Engineer: The target is a reactive intermediate/imine deaminase from Vibrionaceae: MKVDVVFADSAPKAVGCYCHMAVIGNTGYISGQLPLDPISMKIEGETAKEQAIQSLNNLQAILNENGLSKESVAKTVIYLKYISDFSEVNEIYSSFFGSHTPARSCFSVQALPMNALVEIEAIVAI

The starting design is a 66-residue minibinder: DNEERYYLKFTIEFEGETYNVSAYVFIKDDELTFTFNLEMDDVVFFPDGDAEVEAIVREVIEEILQ

Folding the sequences together gives this model.
């Protein structure tokens, strides 16, 4: 069984050695979404709240292009620059998923690419 | 050029309330797709998948871009 790679034209362009989603069997692995504005390719937002909104919008674009919904998301990982931003990011995250509750890991890291405050990756059922 | 990208901000009326919309619009091969969120009183909503709200938002996007 081979891995299929998928690109999403409406999400921020995948620059470098990665795709928007890798698919094997009935499972999709969505690359972590930095809070990039898909037009300017710069980090959108000054706060973790604003950046979480952008990361989730970018995730939604990938879901849309693949005919998936938020309910297709089985697991997320939330990477934070500062763990103190958890409550703020969690409010946005909870608004995004509504009644759907994916498995989740959340933790802080020393740094994220482009000095982002938030990065969100997802694993989905196809 | 067979692809276009827009970032649009506008308002909609829905169920008697006014919402601020932020939308990223992508057009390729005459197909229009978008992601969006709504904001009212500093509360953010992600109603992607709600066909009624999506139809209202799509109509305004198309009016703006005609």

Where do they meet?

Analyst: The site spans target loops bearing Asp9, Ser10 and Asp37 to Ile39, and a helical surface with polar Gln54, Asn57 and Gln60 and hydrophobic Ile53, Ile92 and Phe96. The binder's first two strands face the loops, while its third and fourth strands and the following loop cover the helices. All structures and binding outcomes here are computed, not measured.

Engineer: What does N37H do in the binder's third strand?

Analyst: Predicted affinity is higher, and this variant becomes the incumbent, the design to beat. Asn37 only grazes target Ile53, whereas histidine rests against it, probably because the ring offers a broader surface.

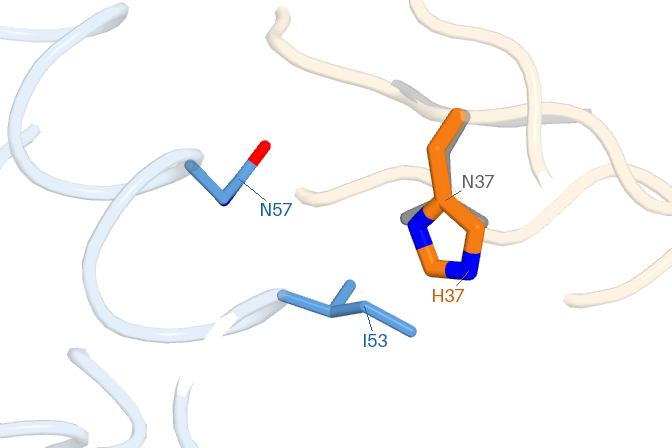
N37H beside target Ile53 and Asn57, with the old side chain gray, the new one orange and target residues blue. In every panel, a dashed line is a polar contact in that particular model; the text goes by what most predictions agree on, which may be fewer bonds.

Engineer: And T35L, on the same strand?

Analyst: It lowers predicted affinity. Leucine keeps threonine's contacts with target Gln60 and Ala61 but has no hydroxyl to hydrogen-bond with Asn57. That loss or leucine's shape may be responsible.

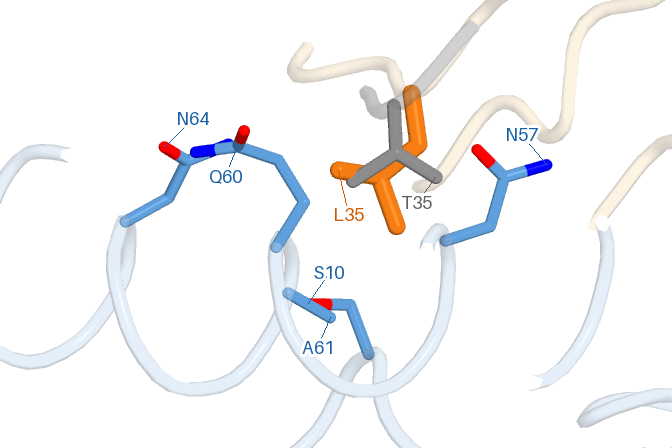
T35L near target Asn57, Gln60 and Ala61.

Engineer: What about F26L/M40Q/E59A?

Analyst: Predicted affinity is about the same, so the incumbent stays. In the second strand, leucine meets target Asp9 and Ser10 as phenylalanine does. Binder positions 40, in the third strand, and 59, in the helix, make no lasting target contact.

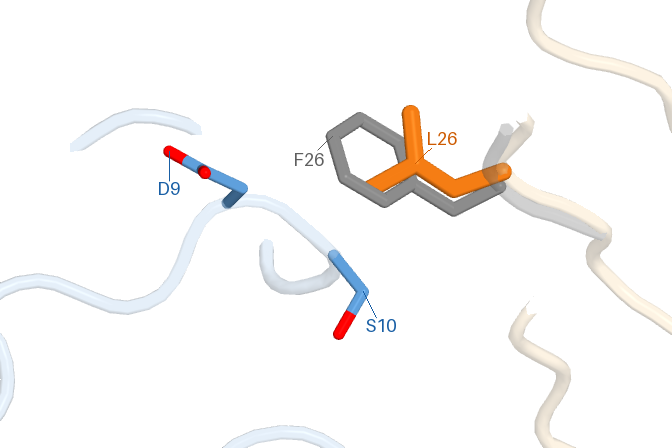
F26L beside target Asp9 and Ser10.

Engineer: How does E31T/M40Q/D48H fare?

Analyst: It has higher predicted affinity, and all three replacements carry forward. In the binder's loop, His48 keeps aspartate's contact with target Gln60 and adds a hydrogen bond to it. That is a plausible cause, since the two third-strand replacements lie off the interface, but none is isolated.

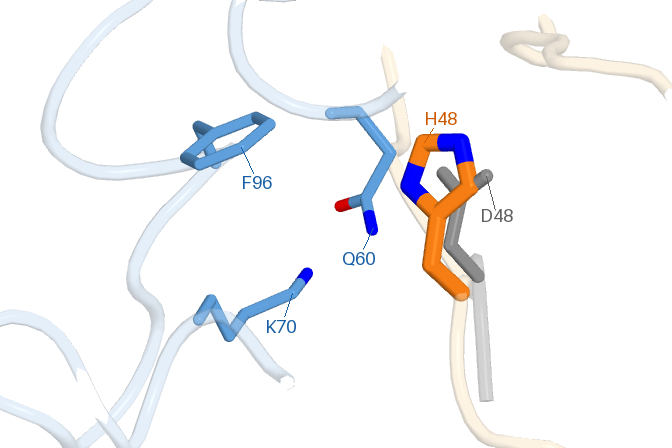
D48H near target Gln60, Lys70 and Phe96.

Engineer: What happens with T35N/F46M?

Analyst: Predicted affinity is far lower. The binder's loop residue Phe46 nestles among target Ile53, Ile92, Ser95 and Phe96, its backbone hydrogen-bonded to Lys70. Methionine reaches target Leu56 but loses Ile92, and the backbone bond moves to Ser95. Binder Asn35 bonds to the backbone of target Asn57 and loses Ala61. A flexible chain may fill the hydrophobic patch less well than a ring, though either replacement could contribute.

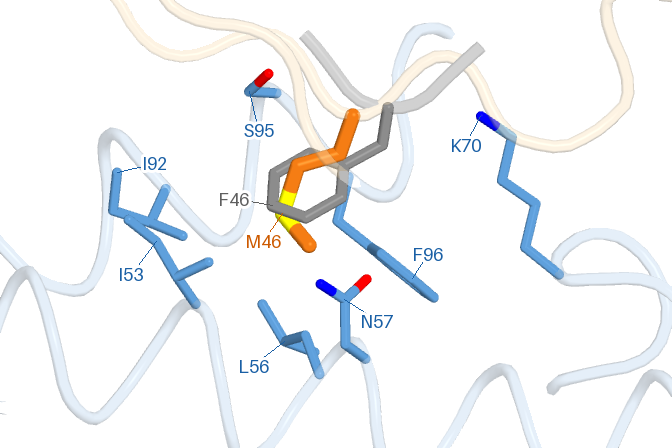
F46M among target Ile53, Leu56, Ile92 and Phe96.

Engineer: And V53I, in the binder's helix?

Analyst: Predicted affinity hardly moves, and valine stays. Neither side chain engages the target.

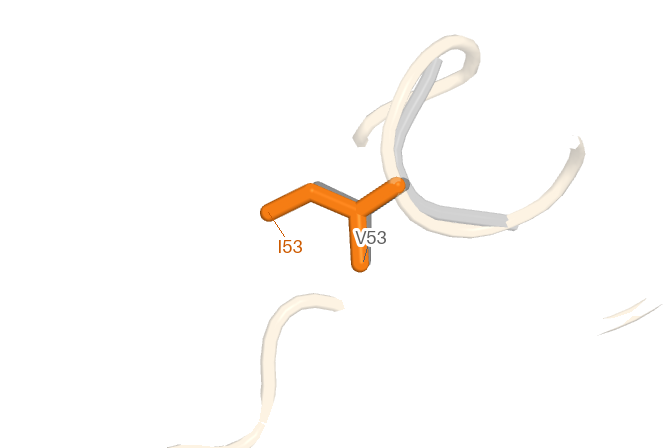
V53I in the binder, with no target residue close enough to show.

Engineer: What does F26L do alone?

Analyst: It leaves predicted affinity essentially unchanged and is not kept. Leucine preserves the contacts with target Asp9 and Ser10, suggesting they need no aromatic ring.

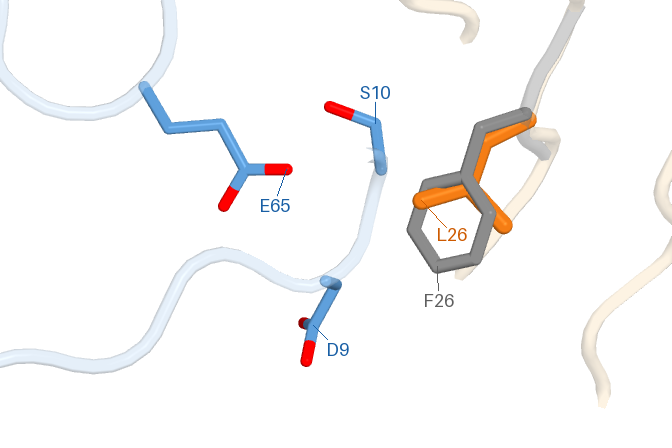
F26L near target Asp9, Ser10 and Glu65.

Engineer: How about F26I/T35I/H48D?

Analyst: Predicted affinity is much lower. Binder Ile26 loses target Asp9, Ile35 touches target Asn57 without threonine's hydrogen bond, and Asp48 gives up the bond to target Gln60. New bonds elsewhere apparently fail to compensate, and the individual costs cannot be separated.

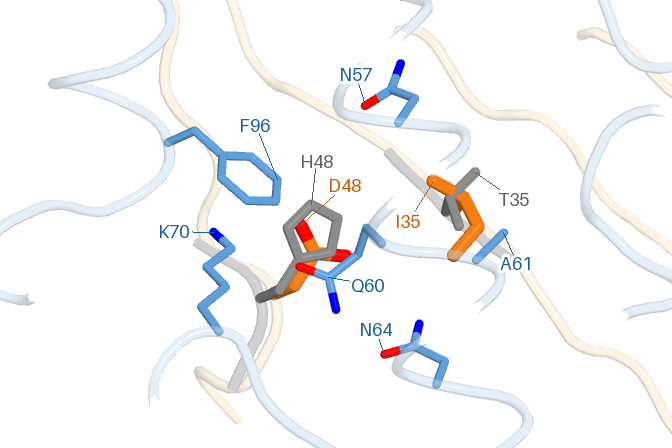
T35I and H48D near target Asn57, Gln60 and Lys70.

Engineer: And F36Y/E39N, both in the third strand?

Analyst: This pair lowers predicted affinity. Either ring at position 36 only brushes target Asn57, while Asn39 loses glutamate's marginal contact with target Lys49. Removing a negative charge near lysine might matter, but such faint contacts explain little.

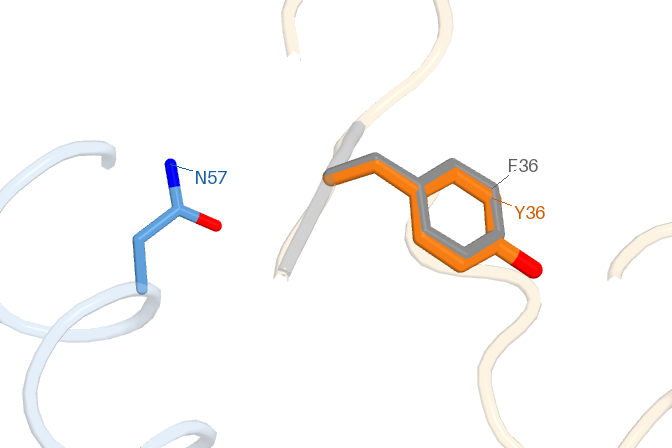
F36Y beside target Asn57.

Engineer: What comes of Y24F/F26L/T35I?

Analyst: Predicted affinity is level with the incumbent, which stays. In the second strand, Phe24 loses tyrosine's hydrogen bonds to target Asp37 and Gln54 but still lies against Pro38 and Ile39. Binder Leu26 keeps target Asp9, and His37 bonds to target Asn57 as Ile35 cannot. The two hydroxyls therefore seem dispensable in this combination.

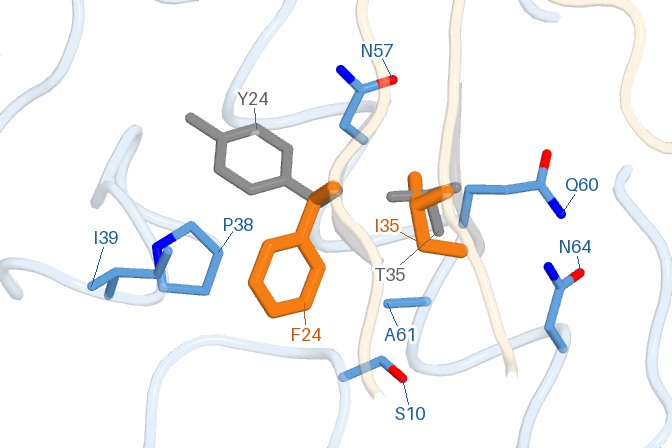
Y24F and T35I near target Pro38, Ile39, Asn57 and Gln60.

Engineer: And Y24L?

Analyst: Predicted affinity falls far lower. Of tyrosine's target partners, Asp37, Pro38, Ile39 and Gln54, leucine retains only Pro38. It probably lacks the reach and flat face to bridge the target's loop and helix.

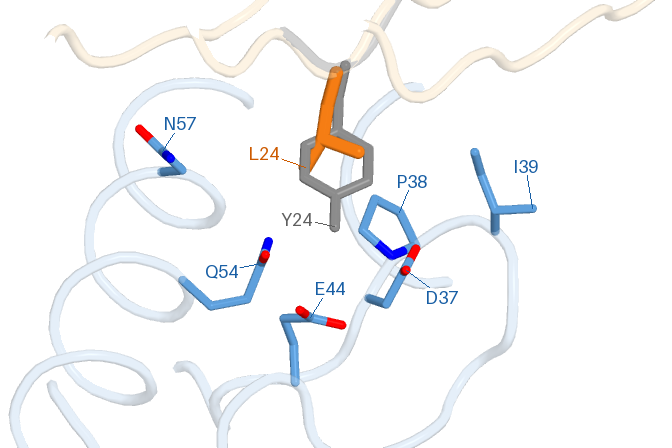
Y24L near target Asp37, Pro38, Ile39 and Gln54.

Engineer: What about D42Q/F46V, in the binder's loops?

Analyst: The variant has far lower predicted affinity, and its placement on the target is uncertain. Binder Asp42 only skims target Lys49, whereas Phe46 covers the hydrophobic patch. Shrinking that ring to valine is the likelier cause, though unproven.

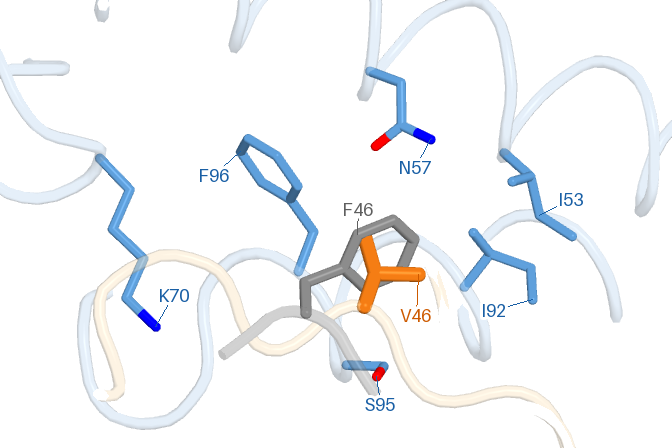
F46V with target Ile53, Ile92, Ser95 and Phe96.

Engineer: How does E39D/H48F compare?

Analyst: Predicted affinity is much lower, with no reliable bound arrangement. Phenylalanine cannot form histidine's hydrogen bond to target Gln60, and aspartate has less reach than glutamate toward target Lys49. Either could matter, but the new contacts are unknown.

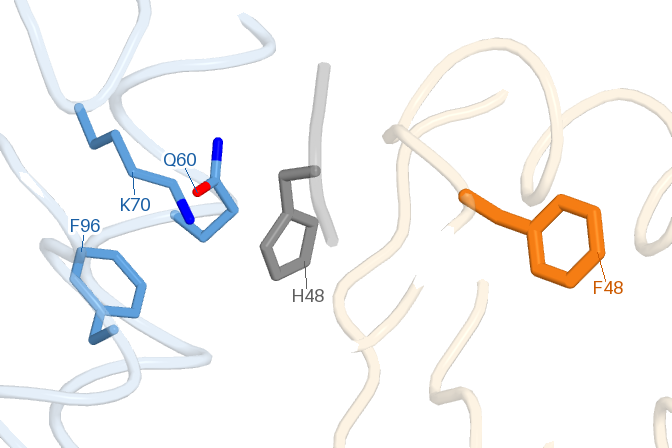
H48F laid onto the incumbent's pose, near target Gln60, Lys70 and Phe96.

Engineer: And Y24W/F26H?

Analyst: That gives lower predicted affinity. Binder Trp24 touches target Pro38, Gln54 and Asn57 but loses Ile39 and tyrosine's hydrogen bonds. Binder His26 keeps target Asp9 and Ser10, so a poorer fit of the bulky tryptophan is the more apparent explanation, though it is not isolated.

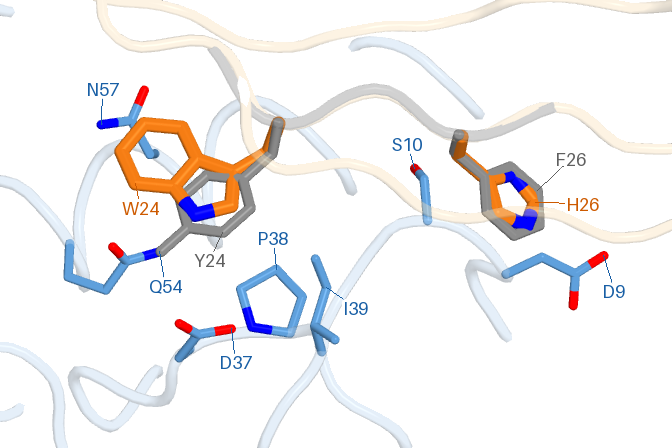
Y24W and F26H near target Asp9, Ser10, Pro38 and Gln54.

Engineer: What does T35D/V44G do?

Analyst: Predicted affinity is far lower, and no dependable complex emerges. Val44, in the binder's fourth strand, sits against target Ile53 and Ile92, its backbone bonded to Ser95. Glycine removes that side chain and may loosen the strand, while aspartate brings a charge to Thr35's uncharged contacts. Both could hurt.

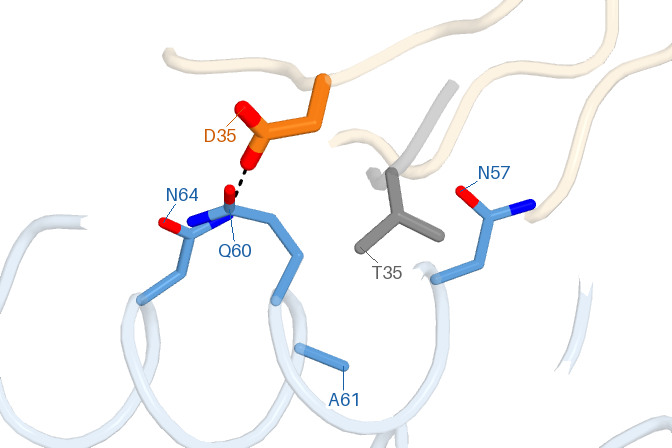
T35D near target Asn57, Gln60 and Ala61.

Engineer: And D30G?

Analyst: There is no appreciable change in predicted affinity, so aspartate remains. This binder loop position has no stable target contact with either residue.

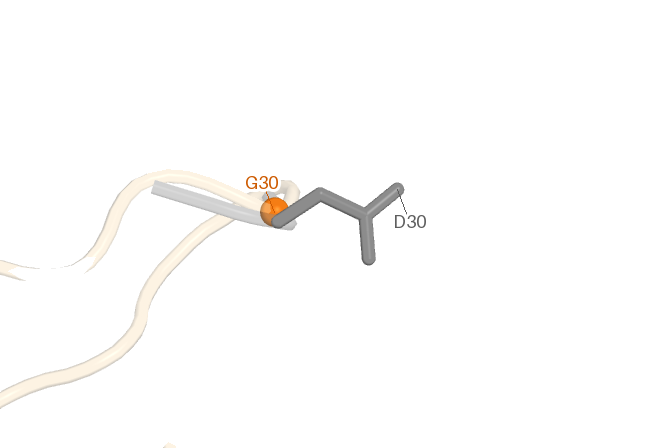
D30G in the binder, with no target residue near enough to draw.

Engineer: What about T35S/V44P/H48D?

Analyst: Predicted affinity ends up much lower, and the binder cannot be placed with confidence. Proline lacks a backbone amide hydrogen and may distort the strand beside target Ser95. Serine also drops Thr35's methyl group, and aspartate removes the histidine bonded to target Gln60, so the cause is unresolved.

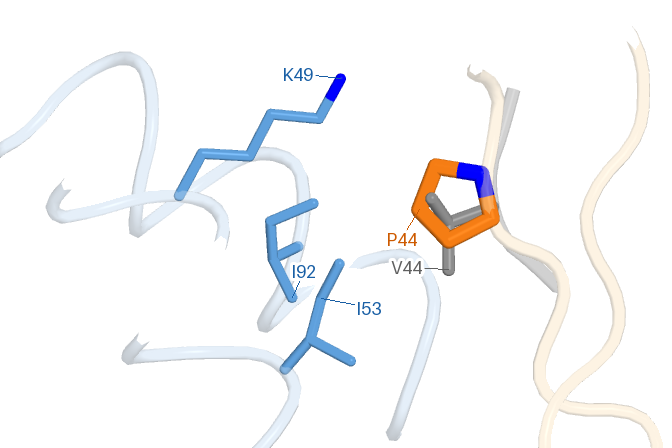
V44P near target Lys49, Ile53 and Ile92.

Engineer: How does Y24E fare?

Analyst: Its predicted affinity is far lower. Glutamate keeps a hydrogen bond to target Gln54 and contact with Pro38 but loses Asp37 and Ile39. The missing ring and repulsion from target Asp37 are plausible causes.

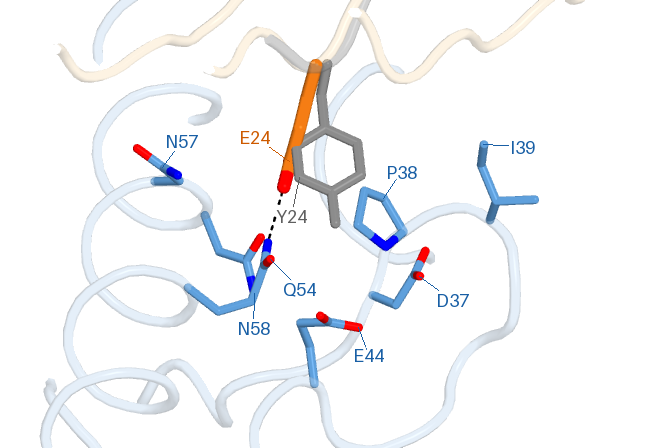
Y24E near target Asp37, Pro38, Ile39 and Gln54.

Engineer: And F26L/F34S?

Analyst: Predicted affinity is higher, making this the incumbent. Binder Leu26 keeps target Asp9 and Ser10, and third-strand Ser34, like phenylalanine, scarcely reaches target Asn64. The hydrogen bond to target Asn57 passes from binder Thr35 to His37, but that also happens in poorer variants. Because F26L alone is neutral, the gain presumably involves F34S, alone or in combination. The contacts do not explain it.

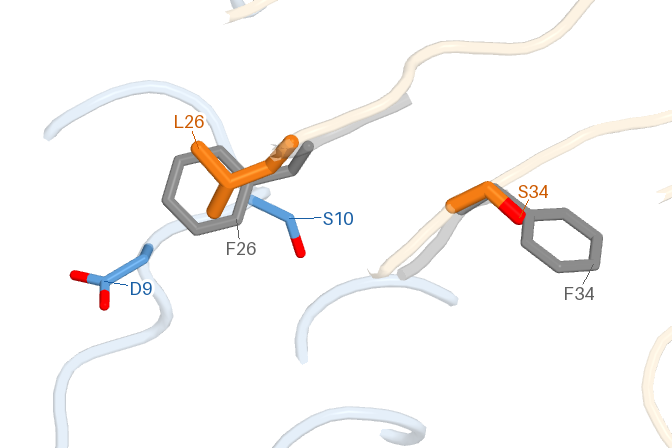
F26L and F34S with target Asp9 and Ser10.

Engineer: Which design comes out best?

Analyst: The best overall carries F26L/E31T/F34S/N37H/M40Q/D48H, with a confidently modelled interface and far higher predicted affinity than the start: DNEERYYLKFTIEFEGETYNVSAYVLIKDDTLTSTFHLEQDDVVFFPHGDAEVEAIVREVIEEILQ

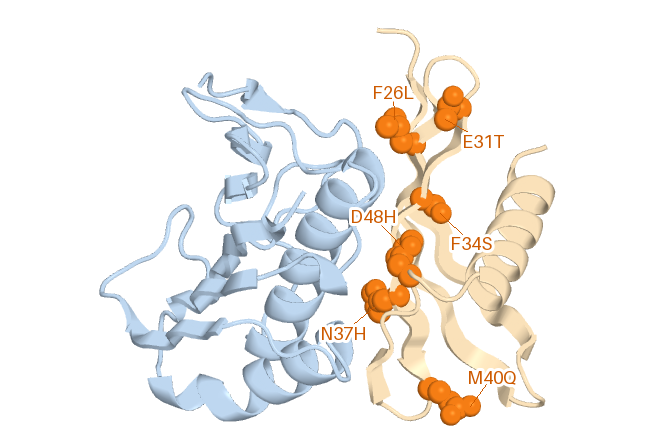
The final complex, with the target pale blue, the binder pale orange and the changed side chains as orange spheres.

Engineer: What does this target want from a binder?

Analyst: The predictions favor tyrosine, or perhaps phenylalanine, at binder position 24 against target Pro38 and Ile39, and hydrophobic Val44 and Phe46 over the target's Ile53, Ile92 and Phe96 patch, with their backbone bonds intact. They favor histidine at 37, against target Ile53 and Asn57, and probably at 48 beside target Gln60, although that hydrogen bond is absent from the final model. Threonine suits binder position 35, leucine or phenylalanine suits 26, and serine at 34 is favored alongside Leu26. The predictions disfavor leucine or glutamate at 24 and leucine at 35 and, on the evidence of combined replacements, glycine or proline at 44 and losing the ring at 46.